Interviewer: How does an antibody hold a surface where acidic side chains lie among small hydrophobic patches? That is the problem at this site on the chaperone NapD from Alphaproteobacteria.

The target is: MNVCGCLVHAAPDRVDGCAEDMLAMDGVEIHGRSDEGRFVVVVEDTPSLRASETIMALHQIPGVLSVTLTYHHFEDLTDTPAQAPLSSPTQSGAQTHDHL

The starting antibody Fv is: VH: EVQLLESGGGLVQPGGSLRLSCAASGFTFSDYDMSWVRQAPGKGLEWVSSIKAGTGYTYYADSVKGRFTISRDNSKNTLYLQMNSLRAEDTAVYYCARFESSPGSPVKYMDVWGQGTTVTVSS VL: QAVLTQPASLSASPGASASLTCTLRSGLNVDNNRIYWYQQKPGSPPQYLLRYYSDSAKQQGSGVPSRFSGSKDASANAGILLISGLQSEDEADYYCMIKHFGKYVFGGGTKLTVL

Designer: It has to cover those patches while compensating the carboxylates for the water they lose. Every structure and effect on binding here is computed, a judgement from a modelled interface rather than a measurement. H: and L: mark the binder's heavy and light chains, target residues have no prefix, and numbering is sequential along each chain.

Interviewer: Would a candidate with L:F101L lose grip on the target?

Designer: Yes, its predicted grip loosens greatly. In CDR-L3, the phenylalanine lies against G27, V28, E29, V42 and E44. With leucine, no reliable binding arrangement emerges, which suggests this patch needs the broad, flat ring.

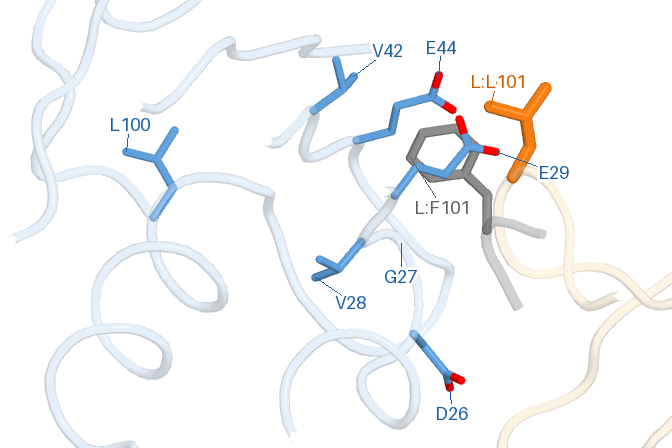
L:F101L near G27, V28, E29, V42 and E44, with the old side chain gray, the new one orange and target residues blue. Throughout, dashed lines are the polar contacts of just the one model drawn; the text follows the consensus of the predictions, so the two can differ.

Interviewer: How would you tag L:H100R: better, worse or tie?

Designer: Better, by prediction. This CDR-L3 histidine hydrogen-bonds to E29, whereas arginine forms a salt bridge with it. The pose shifts and L:Y53 loses contact with D16, but pairing a full positive charge with the carboxylate probably outweighs that. This candidate becomes the current lead.

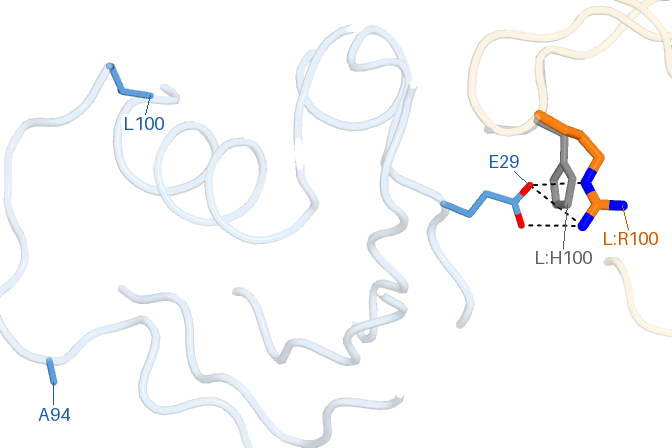
L:H100R beside target E29.

Interviewer: What happens to binding if we go with L:A57V?

Designer: Modelled binding gets weaker. The CDR-L2 alanine rests against E20. Valine reaches D16 too, but L:R34 loses its contact with L23, so the branched side chain may crowd the target's helix.

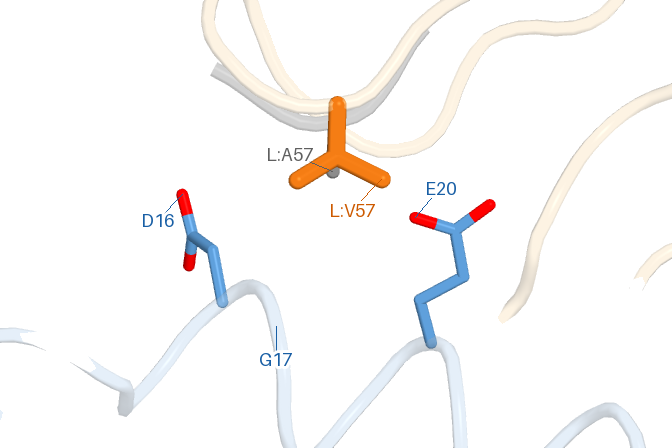
L:A57V with target D16, G17 and E20.

Interviewer: Would H:Y59N loosen the grip?

Designer: Yes, the expected loss is large. In the current lead, this CDR-H2 tyrosine hydrogen-bonds to D26 and S48 while lying against D26 and P47. The asparagine candidate cannot be placed with confidence. Its amide can form hydrogen bonds, but presumably lacks the reach and surface of the ring.

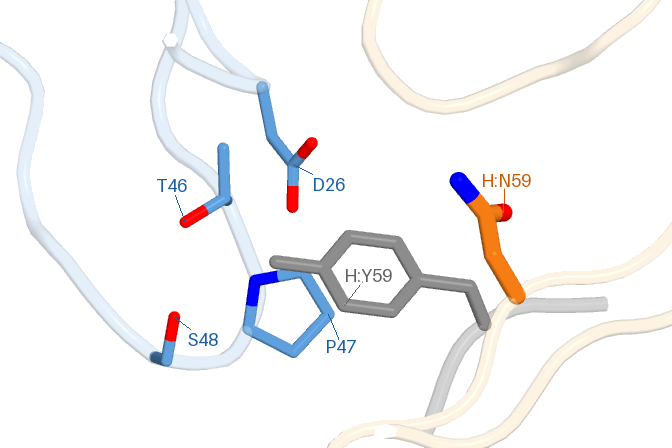
H:Y59N near target D26, P47 and S48.

Interviewer: Better, worse or tie for L:R100N?

Designer: Worse, as computed. Asparagine still touches E29, but a neutral hydrogen bond replaces the salt bridge. A new bond from the L:F101 backbone to E29 does not make up the difference, which supports charge as arginine's advantage.

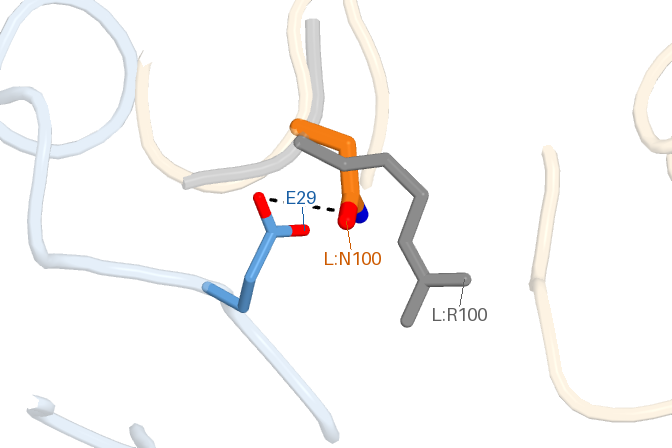
L:R100N beside target E29.

Interviewer: What does L:A57R do to binding?

Designer: Predicted binding gets much weaker. Alanine fits against E20, while arginine leaves no trustworthy pose, despite the acids nearby. Taken with valine, this suggests that limited room matters more here than complementary charge.

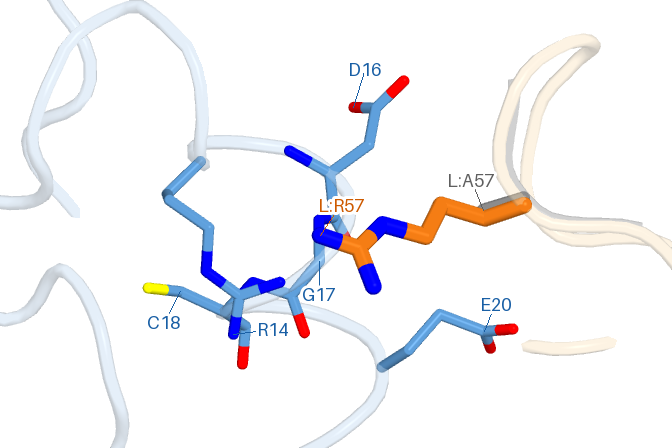
L:A57R laid onto the earlier design's pose, near target R14, D16 and E20.

Interviewer: If L:F101N were made, would it lose grip?

Designer: Yes, badly, in the model. Asparagine hydrogen-bonds to E29 and touches it, but leaves the rest of the ring's patch. L:K99 also stops packing against D26, and L:G102 loses its backbone hydrogen bond to that residue. The ring seems to help seat the whole loop.

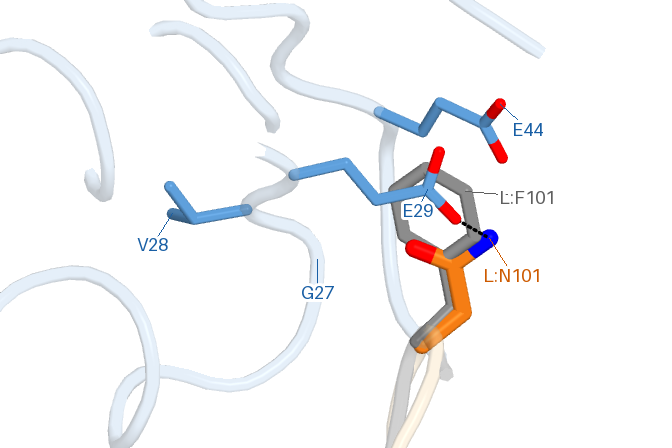
L:F101N near target G27, V28, E29 and E44, with the old binder laid onto the new pose.

Interviewer: Which tag goes on H:Y59L: better, worse or tie?

Designer: Worse, the prediction says. Leucine keeps the contact with P47, but gives up tyrosine's hydrogen bonds and its packing against D26. L:K99 loses its packing there too. Hydrophobic bulk apparently does only part of the job.

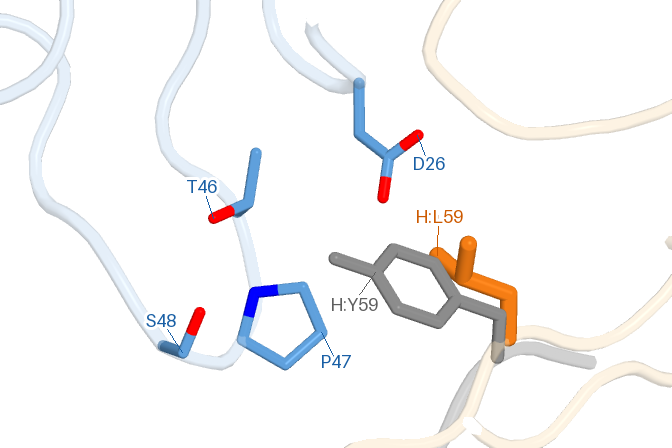
H:Y59L with target D26, P47 and S48.

Interviewer: What happens with H:Y59A?

Designer: Computed binding falls sharply. A methyl group replaces the ring that spans D26 and P47, and no dependable pose remains. It is probably too small to keep even the contact that leucine makes.

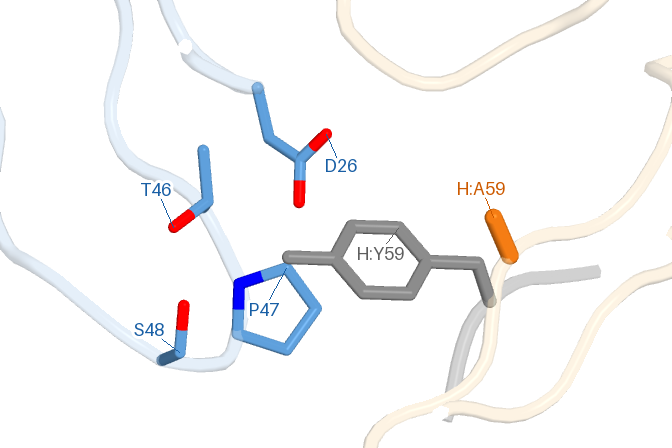
H:Y59A near target D26, T46, P47 and S48.

Interviewer: Would H:Y59I cost any grip?

Designer: Yes, its predicted grip loosens. Isoleucine only grazes D26 and makes none of tyrosine's hydrogen bonds, although L:Y53 regains contact with D16. Leucine and isoleucine cost less than asparagine and alanine, so nonpolar bulk seems to count for something, but tyrosine stays.

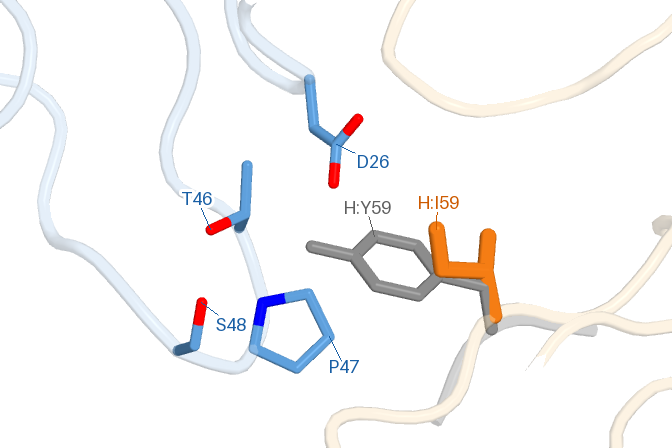
H:Y59I beside target D26, P47 and S48.

Interviewer: Tag L:K99W: better, worse or tie?

Designer: Worse, by a wide computed margin. This CDR-L3 lysine forms a salt bridge with D26 and a hydrogen bond to the A24 backbone. With tryptophan, the model finds no convincing placement. Lost charge, added bulk or both could be responsible.

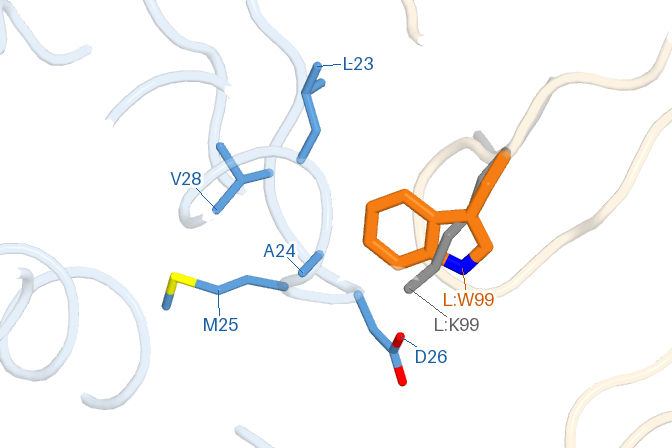
L:K99W laid onto the earlier design's pose, near target A24, M25 and D26.

Interviewer: What happens to binding with L:N33D?

Designer: Nothing really; it is predicted to be roughly unchanged. Either side chain at this CDR-L1 position merely brushes L23, so the added charge probably sits outside the main interface. L:Y53 picks up D16 without evident benefit, and the mutation is not carried forward.

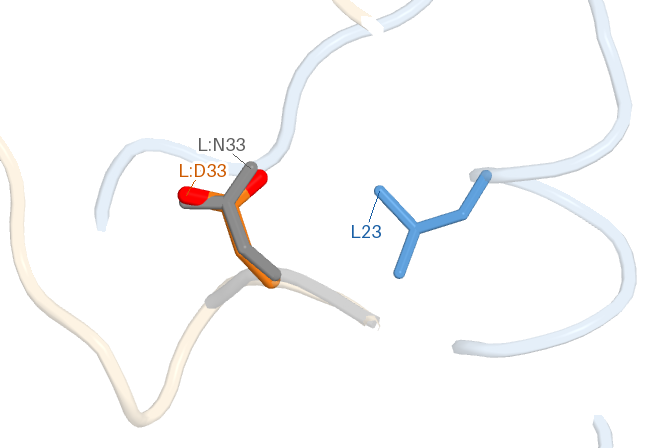
L:N33D beside target L23.

Interviewer: Would the H:Y57A candidate lose grip?

Designer: No, its modelled grip tightens greatly. This CDR-H2 tyrosine lies against P47 and S48, which alanine hardly reaches, and H:Y59 loses its hydrogen bond to S48 as well. Those losses do not explain the gain. Perhaps the large ring hinders the fit against this target loop. The current lead now carries H:Y57A and L:H100R.

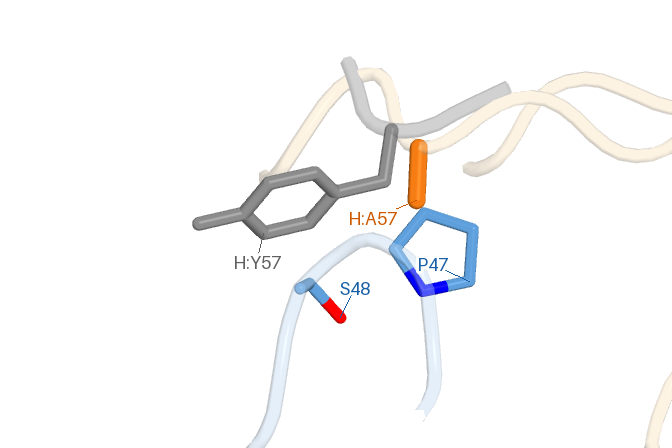
H:Y57A with target P47 and S48.

Interviewer: On this background, is L:F101N better, worse or a tie?

Designer: Far worse again, by prediction. This time asparagine touches G27 and hydrogen-bonds to its backbone and to E44. Yet the same L:K99 and L:G102 contacts with D26 disappear. New polar bonds seem a poor exchange for the ring's broad coverage.

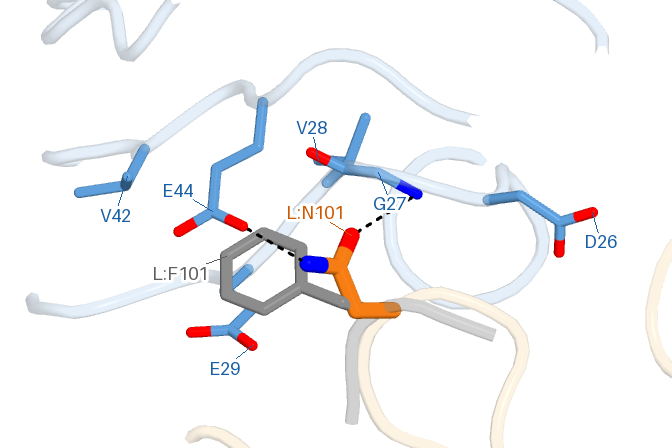
L:F101N among target D26, G27, E29, V42 and E44.

Interviewer: And if we go with L:R34I?

Designer: Predicted binding improves. The CDR-L1 arginine forms a salt bridge with E20, hydrogen-bonds to its backbone and touches L23. Isoleucine nestles against both residues, while the framework's L:R51 takes over the salt bridge. In CDR-H3, H:P106 gains contact with D21, and H:V107 with E20. The likely benefit is closer packing along the helix with the acid still paired. This mutation joins the current lead.

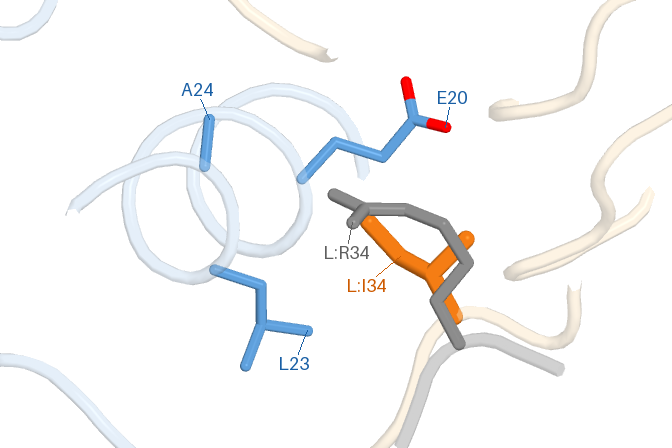
L:R34I beside target E20, L23 and A24.

Interviewer: Would L:Y53F weaken the grip?

Designer: No, its expected grip stays about the same. In CDR-L2, either ring covers D16, A19, E20, L23 and R33. Tyrosine's hydrogen bond to R33 goes, and the L:D31 backbone makes one instead. The hydroxyl looks dispensable, but removing it brings no clear gain, so tyrosine remains.

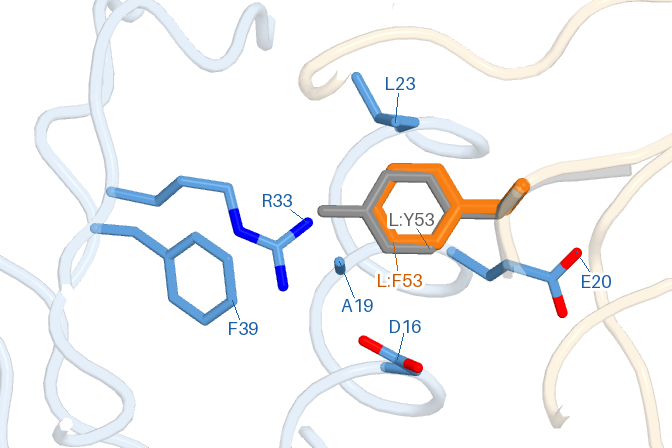
L:Y53F among target D16, A19, E20, L23 and R33.

Interviewer: Which candidate comes out best overall?

Designer: The one combining L:H100R, H:Y57A and L:R34I. Its interface is modelled with confidence, and its predicted binding is far better than the starting design's.

Its sequence is: VH: EVQLLESGGGLVQPGGSLRLSCAASGFTFSDYDMSWVRQAPGKGLEWVSSIKAGTGATYYADSVKGRFTISRDNSKNTLYLQMNSLRAEDTAVYYCARFESSPGSPVKYMDVWGQGTTVTVSS VL: QAVLTQPASLSASPGASASLTCTLRSGLNVDNNIIYWYQQKPGSPPQYLLRYYSDSAKQQGSGVPSRFSGSKDASANAGILLISGLQSEDEADYYCMIKRFGKYVFGGGTKLTVL

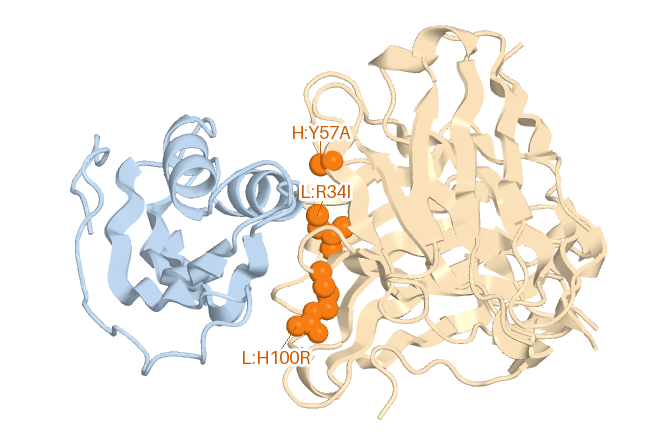
The whole final complex, with the target pale blue, the binder pale orange and the side chains that differ from the start as orange spheres.

Interviewer: So what does this target want from a binder?

Designer: The predictions favor positive partners placed at particular acids: H:K52 and L:K99 at D26, L:R100 at E29 and L:R51 at E20. D16 takes hydrogen bonds from L:S54 and L:S56. They also favor rings across the packing surfaces: phenylalanine at L:101, tyrosine at H:59, and either at L:53. Isoleucine suits L:34, against E20 and L23, and small alanines suit H:57 and L:57.

They argue against replacing the L:101 or H:59 rings with aliphatic or small polar side chains, giving up the charge at L:100, putting tryptophan at L:99, or enlarging L:57. Even on this acidic surface, an extra positive charge or an extra contact is expected to help only where the side chain fits.